Side-chain changes in a minibinder against a halobacterial AIG2-like protein

The surface this binder covered was made up of short helical stretches of the target, together with neighbouring loop and strand residues. The target was a gamma-glutamylcyclotransferase AIG2-like domain-containing protein from Halobacteria, and the binder was a helical minibinder of 81 residues. All structures and binding effects here were computed, and would need confirming by experiment.

Target sequence: MDVFVYGTLTEHTTAKAVLDEYEYRCSAELVGLHRIDGRYPTLGPGGTTAGRILETPDIESLDEYEGVDRGLYYRQSIPRADASDTVACYIGDPDAVNAPTDWPGDGSFQRRVERFCSQNDVVVRTT

Starting binder sequence: SEEEAATIALVRGMSLPELKQMAASLKRQLDPLRLRLVELRRYGDPGSEAEAAEKAQQMEQLALLRMQHHVTKTRIAELEQ

Predicted complex (target, then binder):
């Protein structure tokens, strides 16, 4: 699975501690979401984020590291600009990670992110 | 890596019961360190060189144990085919 990473997983020292196997494929850009720095980096609506494409088969270790079961981060599927496949992207719940951002719309954090990404054509492209 | 190659050579000389005991021992060391990974991914400066060095050392230890566990489990799977 390909993952767009923009925080600690951009570093080999973190990736080798989290994953059995991985490869950084390329530099990439997430169009439509901006990075919010802090104790737990996350994304907010609008703008762009520079990052990397990380390839790994080890999804369970990524979900554990990102605290998906504890509601820290949600794994969102994002279309690629130049291909028919998708990349995963971990987005932190602003309430859970104390980020100064708000996602438009109603419902759960996950539904708000999904709707925003679809309505604003959020994509990942290689750079 | 040299560590990975040495681990592969070591496990090739071990019996299945020895490998299972080694895997269980590595898992017992790994589990508490994995619980600390969320804290290690925290963004921000640790505040001193000593704290930065401790974090780097813990991350390196975790990576080593994870590699050793993976190599051991892979060898067990080969023998249990």

Each design made one change to the binder and was compared with the template, meaning the best design up to that point.

His70→Asn, in helix 3, gave lower predicted affinity than the starting design. Neither version could be placed on the target with confidence, so there were no reliable contacts to explain the difference. The starting design remained the template.

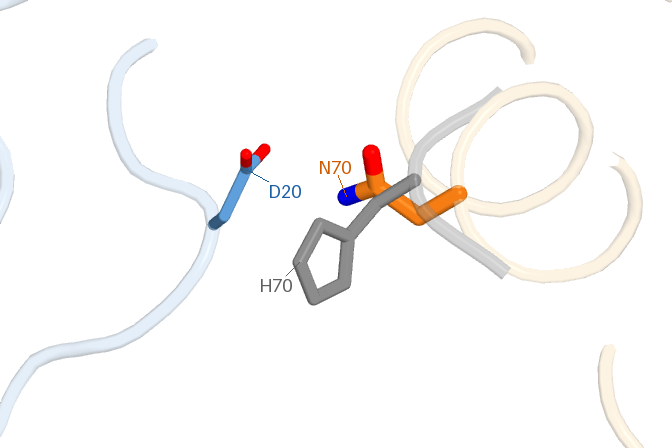
His70→Asn near target Asp20, with the old side chain in gray, the new one in orange and the target in blue. Each close-up shows one of several predicted models, with close polar atoms joined by dashes; only those that persist from model to model count as bonds in the text.

With Arg42→Phe, in helix 2, predicted affinity was far higher. The arginine version had no dependable binding position, whereas the phenylalanine settled against target Tyr40, Glu66, Leu72 and Tyr73 and hydrogen-bonded through its backbone to Tyr40. A patch lined with two tyrosines and a leucine probably suited a flat, nonpolar ring much better than a flexible, charged side chain. This design became the template.

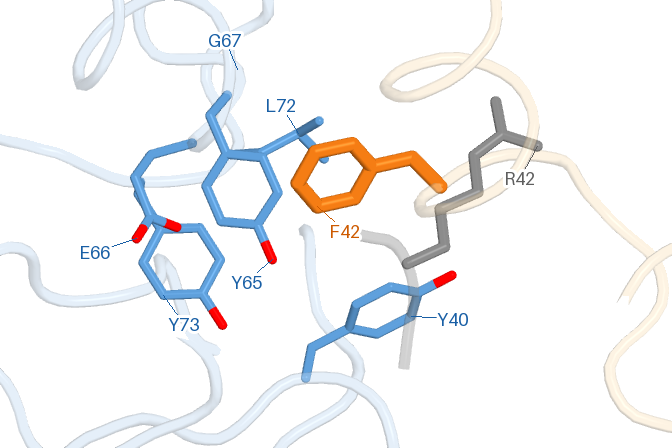
Arg42→Phe among target Tyr40, Glu66, Leu72 and Tyr73, with the old binder laid onto the new pose.

Ala63→Tyr, in helix 3, sent predicted affinity much lower. Both residues rested against target Lys16, and binder Leu40 even gained a backbone hydrogen bond to target Arg39. The contacts did not explain the loss, though a rigid ring may have been hard to accommodate where a methyl group had been.

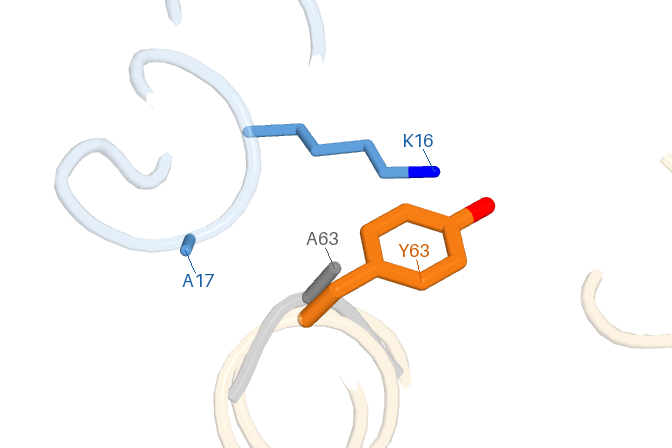
Ala63→Tyr beside target Lys16 and Ala17.

Arg66→Ile, also in helix 3, lowered predicted affinity. The arginine had hydrogen-bonded to the backbone of target Ala17 and Val18, lain against Val18 and Leu19, and formed a salt bridge with Asp20. Isoleucine touched target Ala17, Val18 and Asp20 but could supply none of those polar bonds, which was the likely cost. Elsewhere, binder His70 gained contact with target Asp20, and binder Arg34 lost its salt bridge to target Glu64.

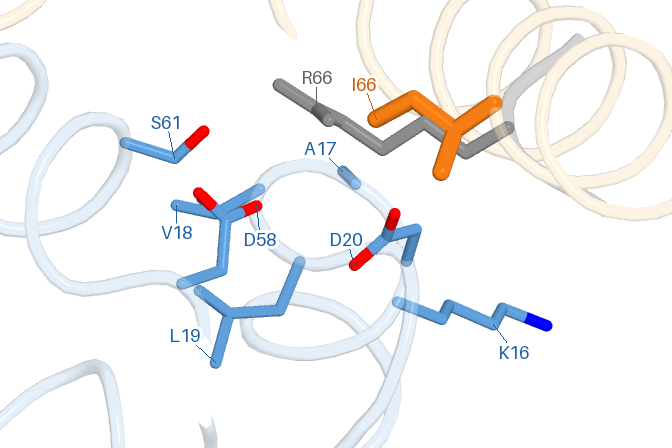
Arg66→Ile with target Lys16 through Asp20, Asp58 and Ser61.

After Leu35→Glu, in helix 2, predicted affinity was essentially unchanged. The leucine had only grazed target Glu64, and the glutamate made no consistent contact, so the position appeared to contribute little to the interface. The template kept its leucine.

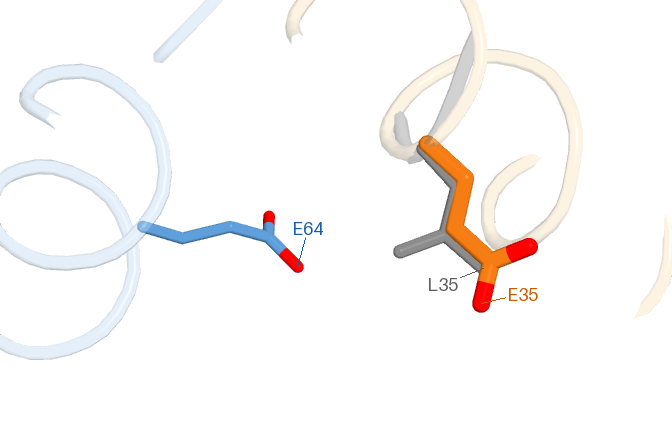
Leu35→Glu near target Glu64.

Gly44→Asn, in the loop after helix 2, came out lower in predicted affinity. Both residues made a backbone hydrogen bond to target Arg39, so the contacts offered no explanation. Glycine can adopt backbone angles that are costly for other residues, and the loop may have benefited from that freedom.

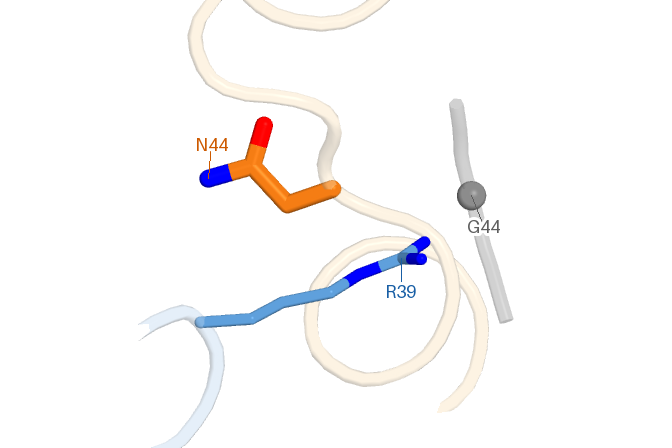
Gly44→Asn beside target Arg39, with the old binder superimposed on the new pose.

For Arg66→Met, predicted affinity was lower than the template's. Methionine reached target Leu19 and Asp20, but the salt bridge to Asp20 and the hydrogen bonds to the target backbone were gone. A long, flexible side chain apparently could not stand in for arginine without its polar head.

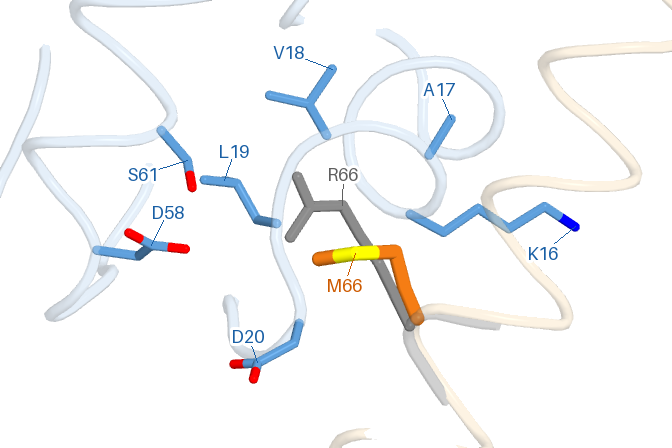
Arg66→Met with target Ala17, Val18, Leu19, Asp20 and Asp58.

Met59→Arg, in helix 3, made predicted affinity far lower. The methionine had nestled against target Thr14 and Ala17, and with arginine the binder could no longer be placed reliably. Those small, uncharged target residues probably offered too little to compensate for taking a charged group out of water.

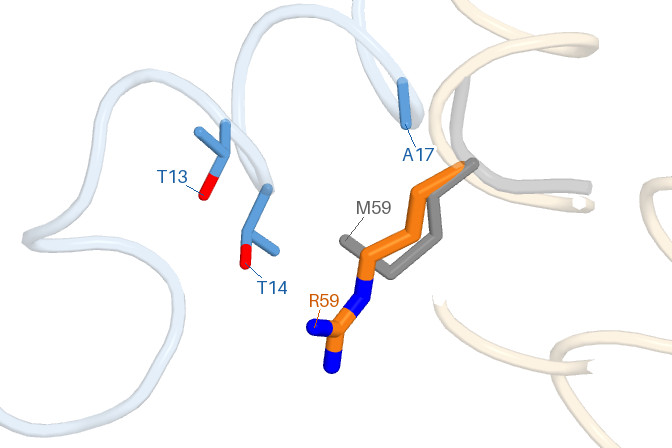
Met59→Arg facing target Thr13, Thr14 and Ala17.

Leu40→Phe, in helix 2, led to lower predicted affinity. Either residue only brushed target Arg39, so the larger ring added no contact of its own. Meanwhile binder Tyr43 lost its contact with target Arg70, suggesting that the change had disturbed the seating of this end of the helix.

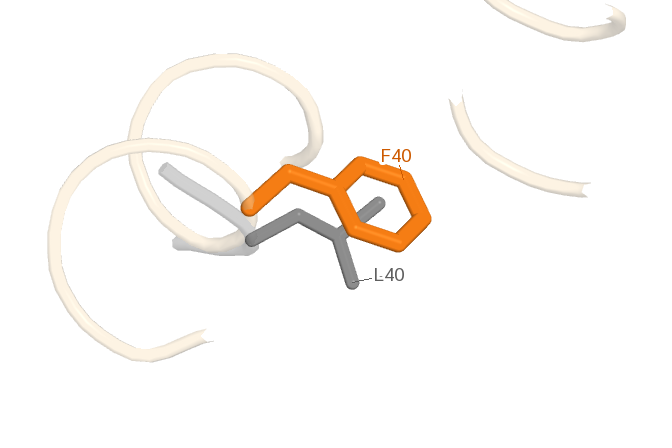
Leu40→Phe, with no target residue close enough to be drawn.

With Arg66→Lys, predicted affinity fell far below the template's. The positive charge was retained, yet the arginine's network with target Ala17 through Asp20 gave way to an uncertain binding position. Arginine's flat guanidinium group can donate hydrogen bonds to several partners across a wide span, and the single amine of lysine probably could not reproduce that geometry.

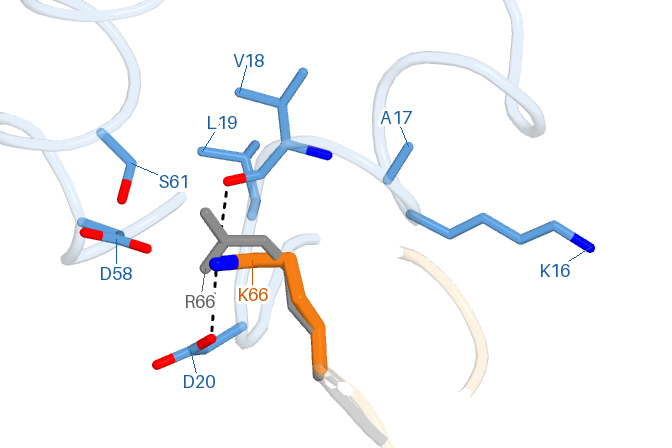
Arg66→Lys alongside target Lys16 through Asp20, Asp58 and Ser61.

Leu30→Ile, in helix 2, gave higher predicted affinity. Neither residue made a lasting contact with the target, so the interface did not account for the gain. An effect on the binder's own packing was possible, but nothing established it. The change joined Phe42 in the template.

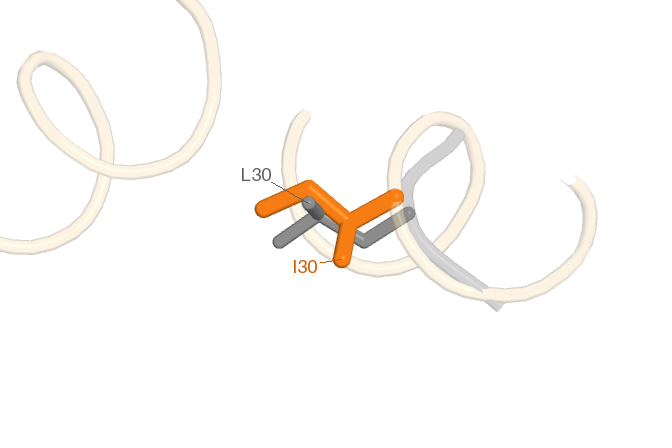
Leu30→Ile, with no target residue near enough to show.

Ala63→Tyr, now made on the template containing Ile30, again gave much lower predicted affinity. Tyrosine kept the alanine's contact with target Lys16, but binder Arg66 lost its packing against target Ala17 and Leu19, and binder His69 lost a hydrogen bond to target Asp20. These losses further along helix 3 fitted the idea that the ring interfered with how the helix lay on the target.

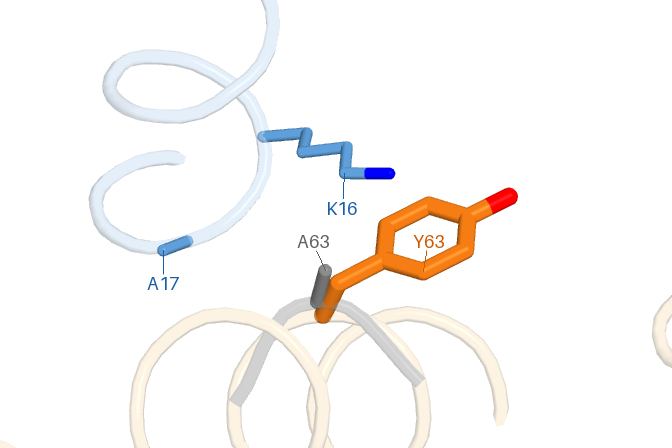
Ala63→Tyr next to target Lys16 and Ala17.

Leu37→Glu, in helix 2, lowered predicted affinity sharply. Both side chains lay against target Tyr65, and binder Phe42 gained a contact with target Gly67, so lost contacts were not the explanation. More likely, a carboxylate was a poor partner for the aromatic ring, particularly in a stretch of the target that also carried Glu64 and Glu66.

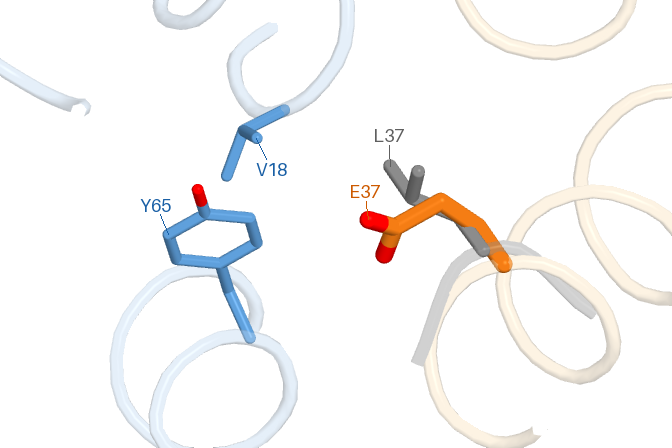
Leu37→Glu with target Val18 and Tyr65.

The design with Leu62→Lys, in helix 3, had far lower predicted affinity. Leucine had covered target Ala17, whereas the lysine version had no well-defined place on the target. As at binder position 59, a positive charge seemed ill suited to this small nonpolar surface.

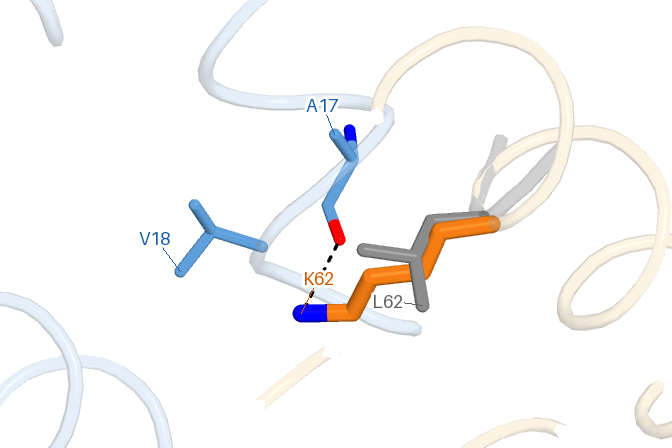
Leu62→Lys opposite target Ala17 and Val18.

Met59→Leu resulted in lower predicted affinity. Methionine had spanned target Thr14 and Ala17, while leucine touched only Ala17. Taken with the arginine result, this suggested that the position needed both nonpolar character and the reach of an unbranched chain.

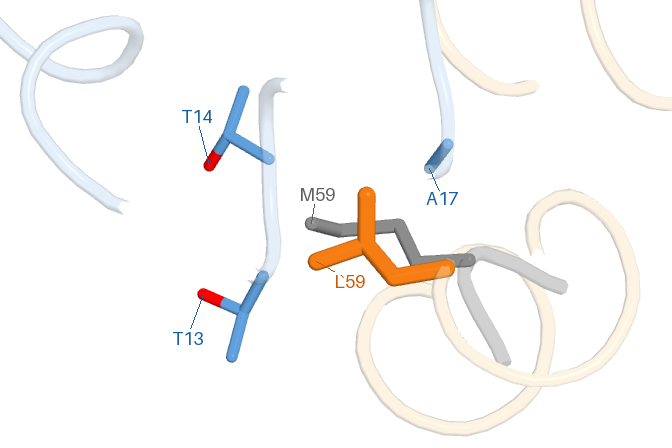
Met59→Leu beside target Thr13, Thr14 and Ala17.

After Leu40→Asp, predicted affinity was much lower. The aspartate made a backbone hydrogen bond to target Arg39, which leucine had only skimmed, but binder His69 lost its hydrogen bond to target Asp20. That exchange did not readily explain so large a drop. Since phenylalanine also did worse here, leucine may have helped shape the end of helix 2, and aspartate is generally a poor helix former.

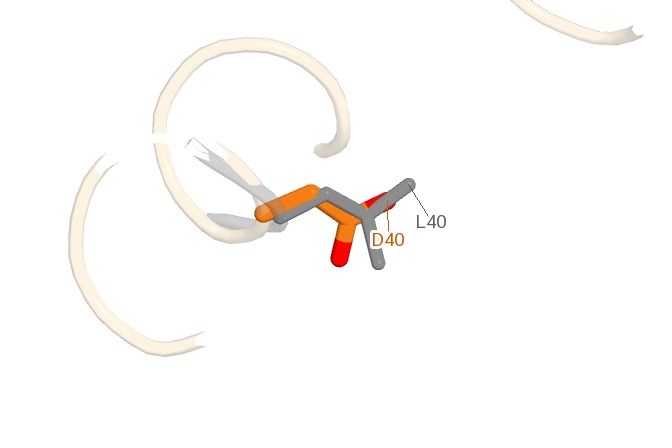
Leu40→Asp, with no target residue within drawing distance.

Ala63→Gln left predicted affinity about level. Alanine had touched only target Lys16, while glutamine also reached Thr13 and Ala17 and hydrogen-bonded to the Thr13 backbone. The cost of ordering and desolvating a flexible polar chain may have cancelled those gains. The position could evidently take something larger than alanine, which pointed to the bulk or rigidity of the ring as tyrosine's problem. Alanine stayed in the template.

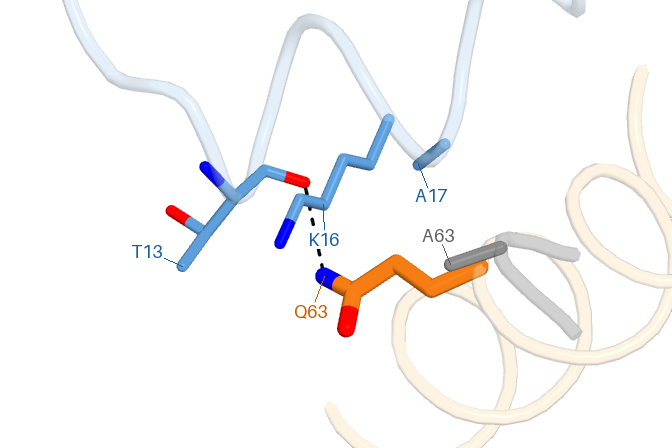
Ala63→Gln with target Thr13, Lys16 and Ala17.

Arg41→Asn, in helix 2, produced far lower predicted affinity. The arginine had formed a salt bridge with target Glu66, leaned on Tyr65 and hydrogen-bonded to its backbone, while its own backbone bonded to target Arg39 and Tyr40. Asparagine kept only the backbone bond to Tyr40. It presumably lacked both the length and the charge to tie these two parts of the target together.

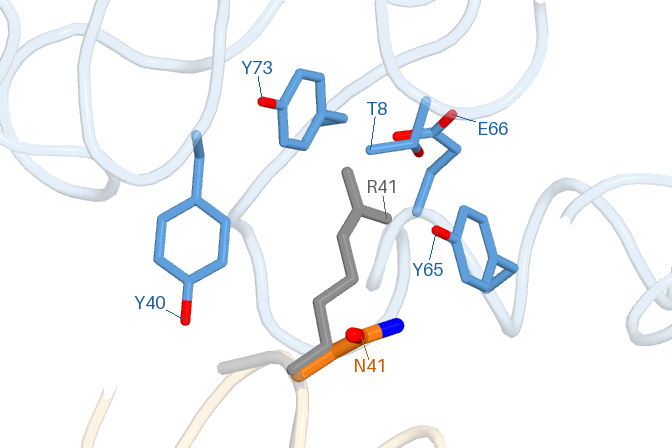
Arg41→Asn among target Thr8, Tyr40, Tyr65, Glu66 and Tyr73.

With Arg34→Ala, in helix 2, predicted affinity was higher. The arginine had lain against target Glu64 and formed a salt bridge with it, whereas alanine scarcely reached it. Elsewhere, binder Val38 gained contact with target Tyr65, and binder His69 and His70 with target Asp20, although binder Arg66 stopped packing against target Ala17. Removing the long side chain may have let both helices settle more favorably, outweighing the salt bridge. This change was kept.

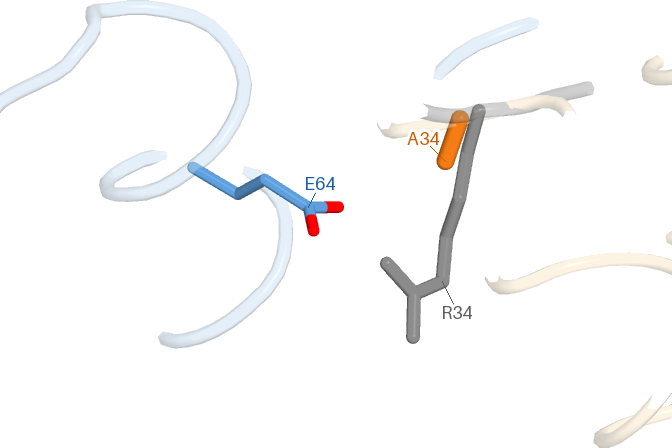
Arg34→Ala near target Glu64.

The best design overall was Leu30→Ile + Arg34→Ala + Arg42→Phe, with far higher predicted affinity than the start and a confidently modelled interface.

Final binder sequence: SEEEAATIALVRGMSLPELKQMAASLKRQIDPLALRLVELRFYGDPGSEAEAAEKAQQMEQLALLRMQHHVTKTRIAELEQ

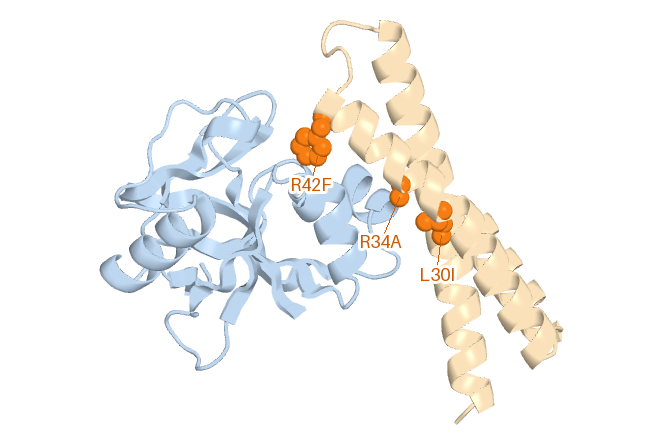
The whole final complex, with the target in pale blue, the binder in pale orange and the side chains that differ from the start as orange spheres.

The predictions favored a binder that held this target with two helices. On helix 2, they favored phenylalanine at position 42 against target Tyr40, Leu72 and Tyr73, arginine at 41 to engage target Tyr65 and Glu66, and a nonpolar leucine at 37 against target Tyr65. Alanine was preferred to arginine at binder position 34, isoleucine to leucine at 30, and glycine to asparagine at 44, while leucine was the best residue tried at 40.

On helix 3, the predictions favored Met59 and Leu62 as nonpolar cover for target Ala17, alanine or glutamine at position 63, and arginine at 66, which in the final model bonded to the backbone of target Ala17 and Val18 and paired with target Asp20 and Asp58. Binder His69 and His70 added contacts around target Asp20. The things to avoid, by these predictions, were charged replacements like those tried at binder positions 37, 40, 59 and 62, a tyrosine at 63, and giving up the arginine at 41 or 66, in the latter case even for lysine.